# Reshaping a minibinder against a bacterial Aha1-like domain

The target, an Activator of Hsp90 ATPase homologue 1/2-like C-terminal domain-containing protein from Bacillales: MLAVVQQVGNETIVKFERKLKHSVEKVWSYLTDNDKLPQWFPELRVEDLRQGGKITFDLGDGTYEDIEILDYKEFAVLEYTWGEDRVRFELYPDPEGCRLVLIERITNVTDHTPKDIAGWDVCLDVIEALLGGKTIEARKDVWKVKYEQYVQLFSDL

The starting binder, 88 residues long: SIEEKTREFLKNLGGSKEEVKRKLLKFFKENRENLGKVLDEFYKYVKENYEKFKEYFSEESLERFYYLFFEQPAGLPDPEVVLKILFP

Structure prediction before any mutation:
Amino acid sequence: MLAVVQQVGNETIVKFERKLKHSVEKVWSYLTDNDKLPQWFPELRVEDLRQGGKITFDLGDGTYEDIEILDYKEFAVLEYTWGEDRVRFELYPDPEGCRLVLIERITNVTDHTPKDIAGWDVCLDVIEALLGGKTIEARKDVWKVKYEQYVQLFSDL
Amino acid sequence: SIEEKTREFLKNLGGSKEEVKRKLLKFFKENRENLGKVLDEFYKYVKENYEKFKEYFSEESLERFYYLFFEQPAGLPDPEVVLKILFP
Repeated sequence: MLAVVQQVGNETIVKFERKLKHSVEKVWSYLTDNDKLPQWFPELRVEDLRQGGKITFDLGDGTYEDIEILDYKEFAVLEYTWGEDRVRFELYPDPEGCRLVLIERITNVTDHTPKDIAGWDVCLDVIEALLGGKTIEARKDVWKVKYEQYVQLFSDL
Repeated sequence: SIEEKTREFLKNLGGSKEEVKRKLLKFFKENRENLGKVLDEFYKYVKENYEKFKEYFSEESLERFYYLFFEQPAGLPDPEVVLKILFP
């Protein structure tokens, strides 16, 4: 199911929702634990897990970019900067596991935005597969399908 | 169009590895306002003409660029980052 896109004031809000059959604690560990986070986002590493803390993005050449943690509540909320945008994860307990909400607050929609949104969609698929002890096959093809869907969705706005 | 400009630039691109690196950086910086379209066309052209470009950067570096630019939600990279990925 594709993300819901809404325009709020001068920003564009992209919201993903996934019902996961795994505990809040297990899902949270994939967002915050350096043994797990790199399995779905290899470039990221948590350096200081708190509000005002830091995540680093490994550029692959020995240099890193700093990412600021804007909001933090253990097992519930992790929000950080993403260039000029913001990425926010929210976890809610659920009788069958956990409801994960991913929100990107986008300052300026560009021609590149549908690629990034498709990327986040695939990241969530990867997290779900990892939680179940699996990996995603043909990730490139999965991304291309989602990319085409998001191109259409953003053109309809 | 910026796509035609990019294709023409890449068609005429040559020289030493260091010259190609400098020319690419300059071209990406000069066209920063359209960098998304420039990088789209860069990837398409290089993939279609890789025999010409294999002496400058590896298939591995090109695949890392593709992953970061197309698949990973990392946003639009700065020109310097693109060069660091292509010429590690």

The site on the target combined aromatic residues, including Phe41, Phe57, Trp82, Trp120 and Trp143, with charged ones such as Asp61, Asp111 and Lys140. The starting binder met it mainly through helix 4, the following loop and helix 5.

Nothing was measured at the bench: every structure and outcome here was computed. Each variant was compared with the parent sequence, meaning the best design up to that point.

## 1. Tyr43→Leu + Lys84→Phe

This pair was predicted to be neutral. In binder helix 3, Tyr43 had only grazed target Lys140, and leucine made no lasting contact. In helix 5, phenylalanine gave up the salt bridge to target Asp61 but lay against that residue and Gly60, perhaps compensating. Neither replacement was kept.

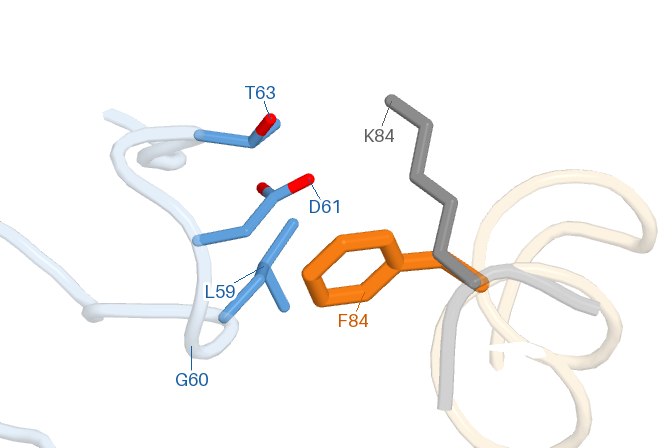
Lys84→Phe near target Gly60 and Asp61, with the old side chain gray, the new one orange and target residues blue. The close-ups each come from a single predicted structure, whose polar contacts are dashed; the text goes by what most predictions agree on, which may be fewer bonds.

## 2. Lys84→Arg

The variant ranked level with the parent sequence. Arginine preserved the positive charge, the packing and the salt bridge with target Asp61, so we saw much the same interaction. Lysine stayed.

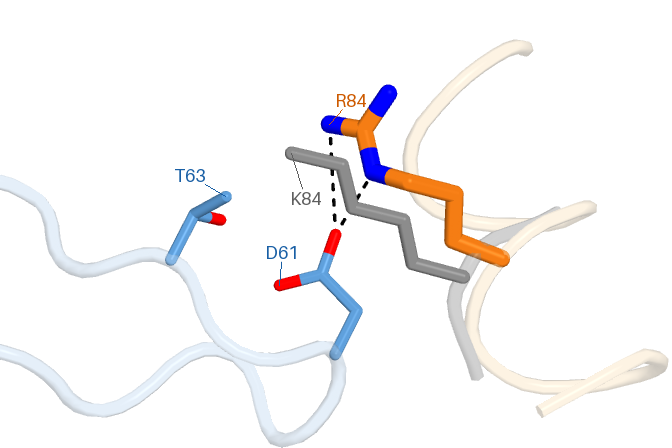
Lys84→Arg beside target Asp61 and Thr63.

## 3. Glu71→Ile + Ile85→Gln

Predicted binding was essentially unchanged, and neither replacement was retained. Isoleucine in helix 4 rested on target Lys140 and Trp143 just as glutamate had, suggesting that the charge was dispensable in this pose. Binder position 85 merely brushed the target with either side chain.

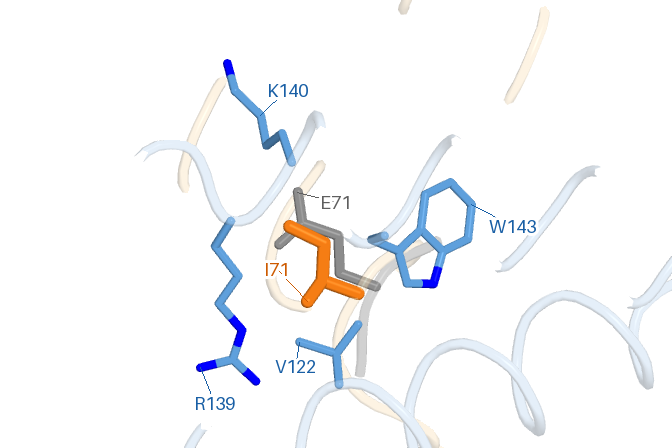
Glu71→Ile with target Lys140 and Trp143.

## 4. Gln72→Trp

This replacement was predicted to improve binding and entered the parent sequence. Glutamine, in the loop after helix 4, had touched target Phe41 and hydrogen-bonded to Arg139. Tryptophan instead packed against target Pro42 and Arg139, both good partners for a broad, flat ring.

The whole binder also shifted. Its Arg32 gained a salt bridge to target Glu84, and the backbone of its Glu33 and Leu35 hydrogen-bonded to target Asp111, while helix 4 lost some contacts with target Lys140 and Trp143. The benefit may have come as much from the new pose as from the ring.

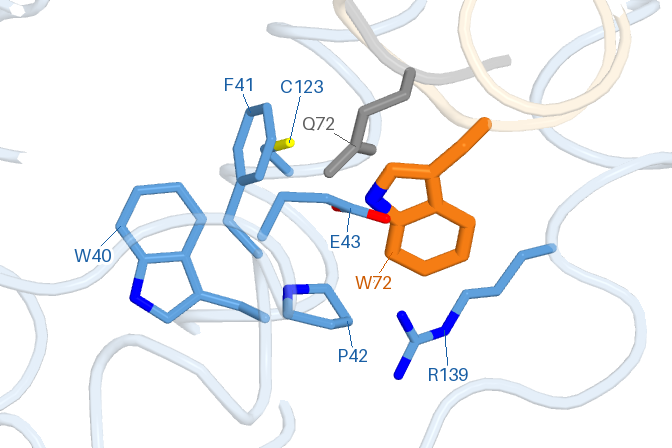
Gln72→Trp among target Phe41, Pro42 and Arg139.

## 5. Ser16→Asp + Gly75→Pro

These two ranked no better or worse and were left behind. Binder loop position 16 stayed clear of the target. Proline exchanged glycine's backbone hydrogen bond to target Trp82 for packing on Trp82 and Gly83. Binder Pro73 gained aromatic contacts, but backbone bonds to target Asp111 disappeared, so gains and losses may have cancelled.

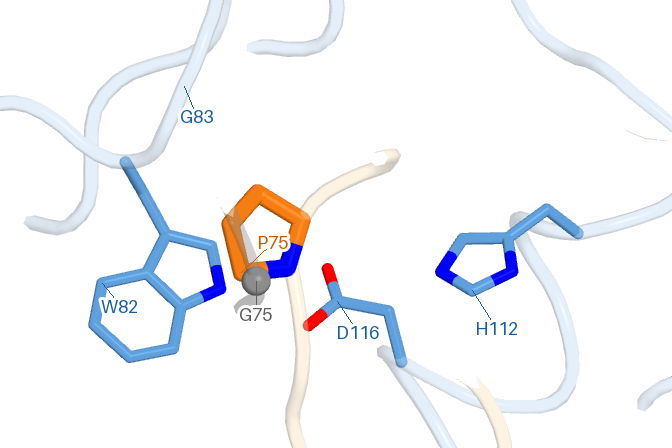
Gly75→Pro near target Trp82 and Gly83, with the old binder laid onto the new pose.

## 6. Glu33→His + Leu76→Glu

The combination was predicted to be deleterious and was dropped. Histidine lost the backbone hydrogen bond from binder loop position 33 to target Asp111. Leu76, also in a loop, had nestled against target Phe57, Glu65 and Trp82. Glutamate instead hydrogen-bonded to target Thr110 and Thr113, close to Asp85 and Asp116. Trading hydrophobic packing for like-charge repulsion was a plausible cost, though the replacements were not separated.

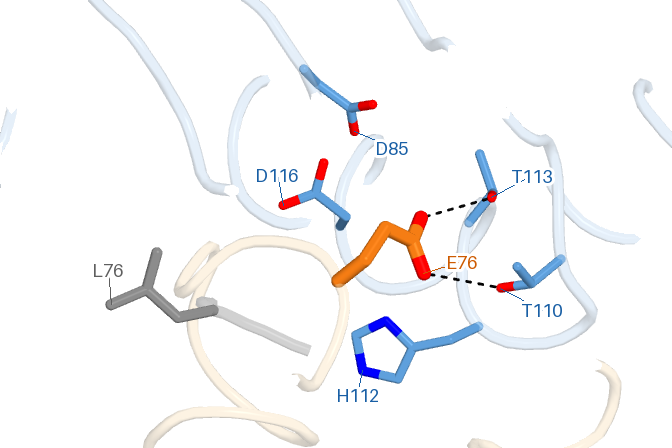
Leu76→Glu near target Asp85, Thr110, Thr113 and Asp116, with the old binder laid onto the new pose.

## 7. Leu76→Tyr + Asp78→Ala

Here the predicted effect was neutral, and the parent sequence stood. Tyrosine maintained the packing on target Phe57 and Trp82 and reached Gly83, so this patch apparently accepted an aromatic ring as well as leucine. Binder loop position 78 had no stable contact before or after.

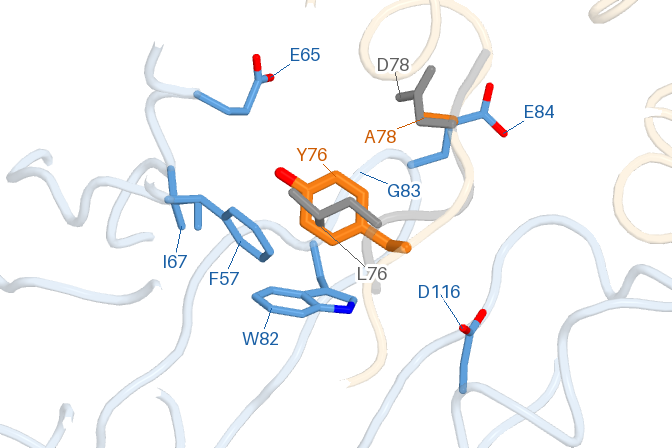
Leu76→Tyr + Asp78→Ala with target Phe57, Trp82 and Gly83.

## 8. Ser61→His + Leu68→Met

This helix 4 variant ranked worse and was discarded. Histidine formed a hydrogen bond to target Asp61, which serine had hardly reached. Methionine kept leucine's contacts with target Glu43 and Phe57 but lost Leu59. An exposed hydrogen bond may have been poor payment for hydrophobic packing, although either replacement could have been responsible.

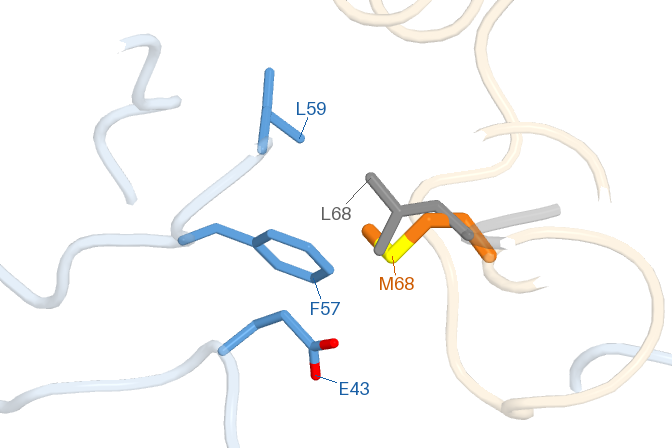
Leu68→Met beside target Glu43, Phe57 and Leu59.

## 9. Leu35→Val + Phe69→Tyr

Together these were predicted to be beneficial, and both were carried forward. Valine in helix 3 retained leucine's backbone hydrogen bond to target Asp111. Tyrosine in helix 4 lost phenylalanine's backbone bond to target His112 and only skimmed Lys115.

Those contacts did not explain the gain, but others appeared: binder Phe70 bonded through its backbone to target Lys140, Pro73 packed on target Trp143, and Asp78 on target Gly83. The pair may have seated the binder better.

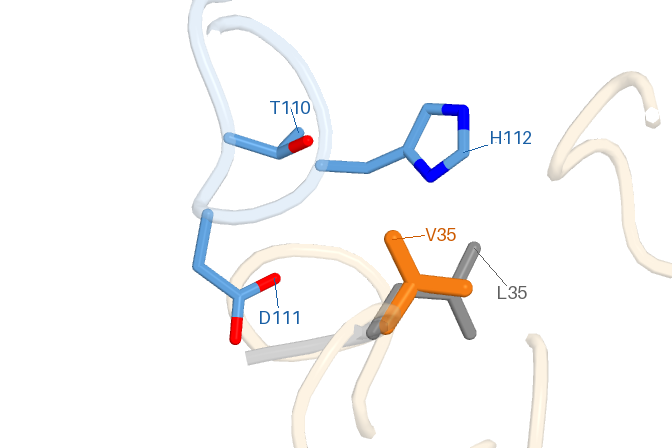
Leu35→Val near target Thr110, Asp111 and His112.

## 10. Arg64→Thr + Lys84→Arg

The variant ranked far worse and was set aside. From helix 4, Arg64 had hydrogen-bonded to the backbone of target Leu59, packed on Gly60 and Asp61, and formed a salt bridge with Asp61. The short, uncharged threonine scarcely reached Leu59.

Binder position 84 kept its salt bridge, by now with target Glu65, but lost packing on Leu59 and Thr63 and a bond to the Tyr64 backbone. Losing Arg64 seemed the likelier cause, since Lys84→Arg had been neutral before, albeit in another pose.

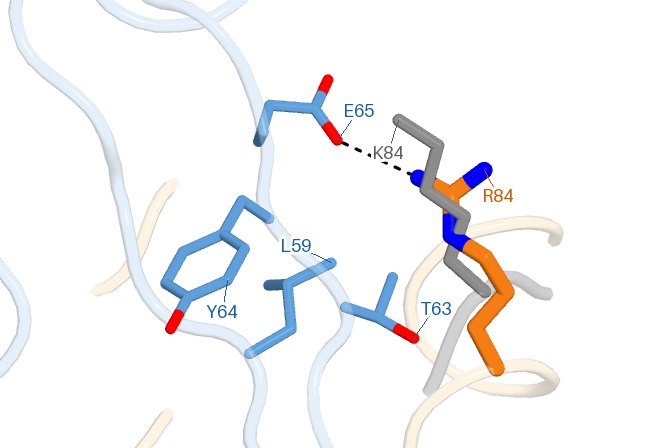
Lys84→Arg with target Leu59, Thr63, Tyr64 and Glu65.

## 11. Glu33→His + Lys37→Arg

The ranking hardly moved, so neither replacement was adopted. Both binder positions kept their backbone hydrogen bonds to target Asp111, although arginine in helix 3 lost lysine's salt bridge to it. The backbone apparently mattered more here than the side chains. Tolerance of His33 also pointed, tentatively, to Glu76 as the problem in variant 6.

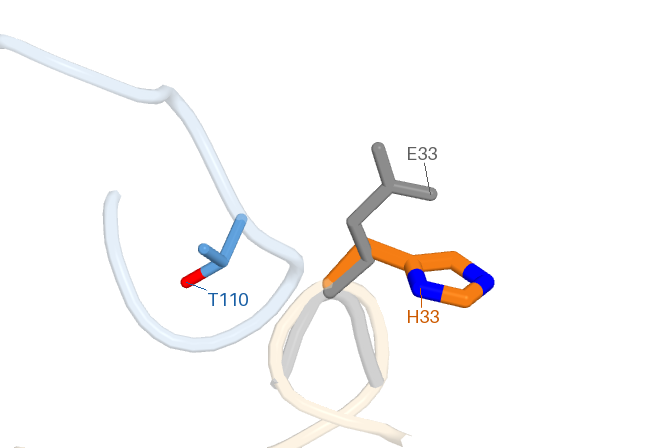
Glu33→His beside target Thr110.

## 12. Arg64→Glu + Val81→Tyr

This pair was predicted to impair binding severely and was rejected. No reliable pose emerged, so we could only reason from the old contacts. Glutamate reversed the charge facing target Asp61, and tyrosine added bulk where valine in helix 5 had fitted against target Leu59 and Glu65. Either could have disrupted the interface.

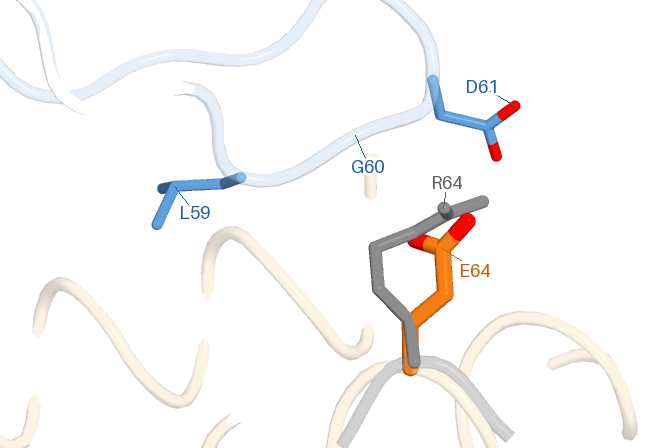
Arg64→Glu near target Leu59, Gly60 and Asp61, with the variant laid onto the earlier design's pose.

## 13. Glu71→Gly

Glycine ranked far worse, and glutamate remained. Glu71 had made only glancing contact with target Lys140, and glycine made no steady contact, which hardly explained so large a drop. However, binder Pro73, Ala74 and Asp78 lost their packing on target Trp143, Phe41 and Gly83, respectively, with Pro73 meeting Phe41 instead. Since isoleucine had been tolerated earlier, flexible glycine probably loosened helix 4 and the loop beyond it.

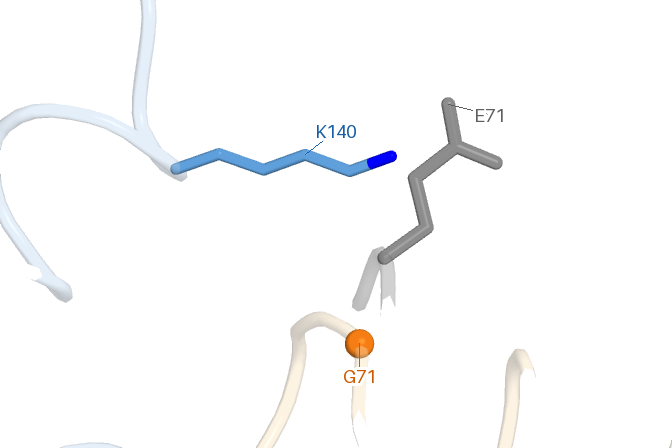
Glu71→Gly beside target Lys140.

## 14. Gly36→Asp

This helix 3 replacement was predicted to impair binding and was not kept. Aspartate preserved glycine's backbone hydrogen bond to target Asp111, and added packing, a hydrogen bond to target His112 and a salt bridge to Lys115. But it also brought a negative charge close to Asp111. Repulsion or crowding presumably outweighed the extra contacts.

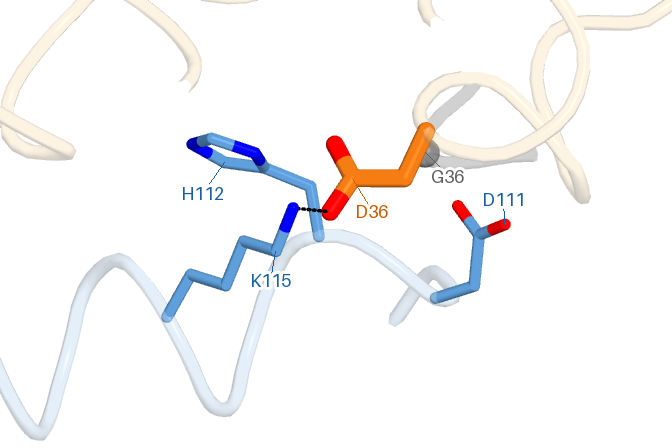
Gly36→Asp among target Asp111, His112 and Lys115.

## 15. Pro73→Leu

The prediction was strongly deleterious, so proline stayed. Its ring had rested on target Trp143, whereas leucine found no stable partner. New polar contacts formed elsewhere, but binder Phe70, Trp72 and Gly75 lost hydrogen bonds to target Lys140, Glu43 and His112, respectively. Proline's rigid backbone probably helped hold this loop in shape.

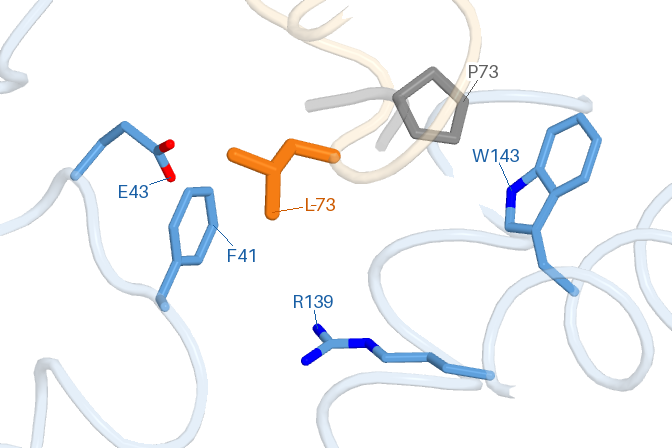
Pro73→Leu with target Phe41, Glu43, Arg139 and Trp143.

## 16. Phe70→Tyr + Gly75→Pro

This variant ranked better and became the parent sequence. Tyrosine in helix 4 kept the backbone hydrogen bond to target Lys140. Proline gave up glycine's backbone bond to target His112 and settled into a largely hydrophobic pocket formed by Phe41, Trp82, Gly119, Trp120 and Cys123. Binder Tyr69 also engaged target His112 and Lys115, though some loop packing was lost.

Filling the pocket was an attractive explanation, but proline was never tested alone. It had been part of a neutral pair in variant 5, so its value probably depended on the surrounding residues.

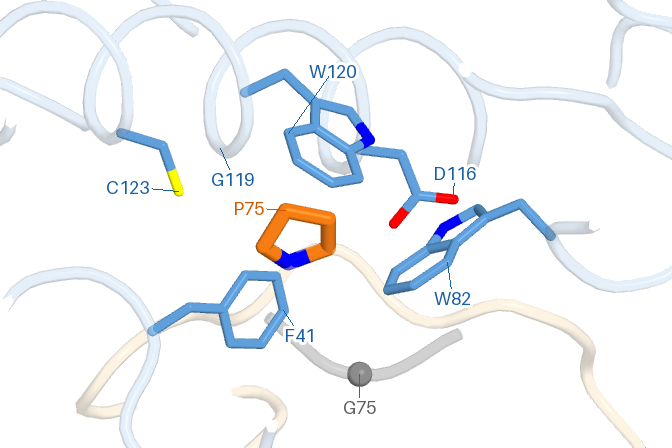
Gly75→Pro among target Phe41, Trp82, Trp120 and Cys123, with the old binder laid onto the new pose.

## 17. Pro75→Val + Leu76→Ile

A large loss of binding was predicted, and neither replacement was retained. Valine lost proline's pocket packing and only grazed target Trp82, His112 and Asp116. Isoleucine still packed on target Phe57, and now Trp82, but lost leucine's backbone hydrogen bonds to Trp82 and Asp116. Adjacent β-branched residues may have favored a loop shape that no longer fitted.

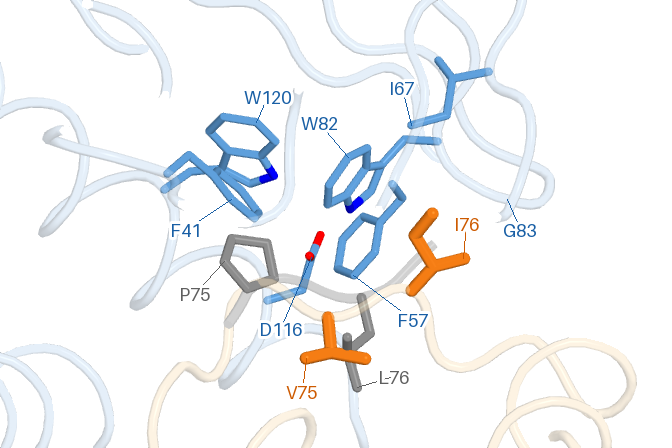
Pro75→Val + Leu76→Ile with target Phe41, Phe57, Trp82 and Asp116.

## What the predictions favored

The best design was variant 16, carrying Leu35→Val + Phe69→Tyr + Phe70→Tyr + Gln72→Trp + Gly75→Pro. It ranked far better than the start, with a confidently predicted interface.

Its sequence: SIEEKTREFLKNLGGSKEEVKRKLLKFFKENRENVGKVLDEFYKYVKENYEKFKEYFSEESLERFYYLYYEWPAPLPDPEVVLKILFP

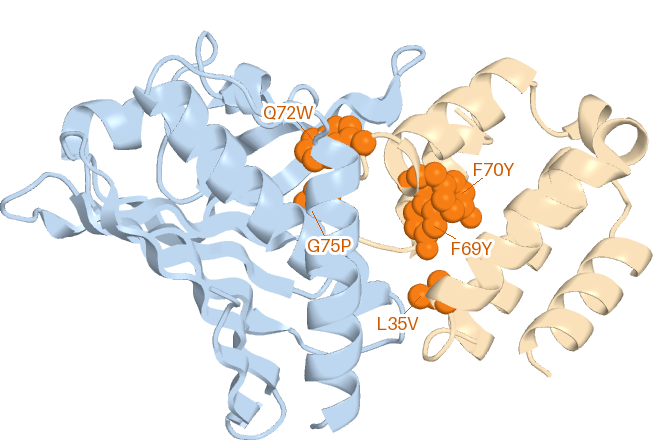
The final complex, with the target pale blue, the binder pale orange and side chains that differ from the start as orange spheres.

At the center, the predictions favored a rigid, hydrophobic binder loop: a large aromatic at 72 against target Pro42 and Arg139, proline at 73 on Trp143, and proline at 75 in the pocket lined by Phe41, Trp82 and Trp120. Binder position 76 suited leucine, or in an earlier design tyrosine, against target Phe57.

On one flank, they favored binder Arg64 and Lys84 opposite target Asp61 and Glu65, with compact hydrophobic residues such as Val81 and Ile85 on target Leu59. On the other, binder positions 33 and 35 to 37 held target Asp111 mainly through their backbone, with glycine preferred to aspartate at 36. Binder Tyr69 and Tyr70 met target Lys115 and Lys140, though neither one's contribution was isolated.

The predictions argued against glycine at binder position 71 and leucine at 73, and, from paired replacements only, against removing Arg64 or placing β-branched residues at both 75 and 76. They also disfavored acidic side chains beside the target's aspartates, even when these brought extra hydrogen bonds.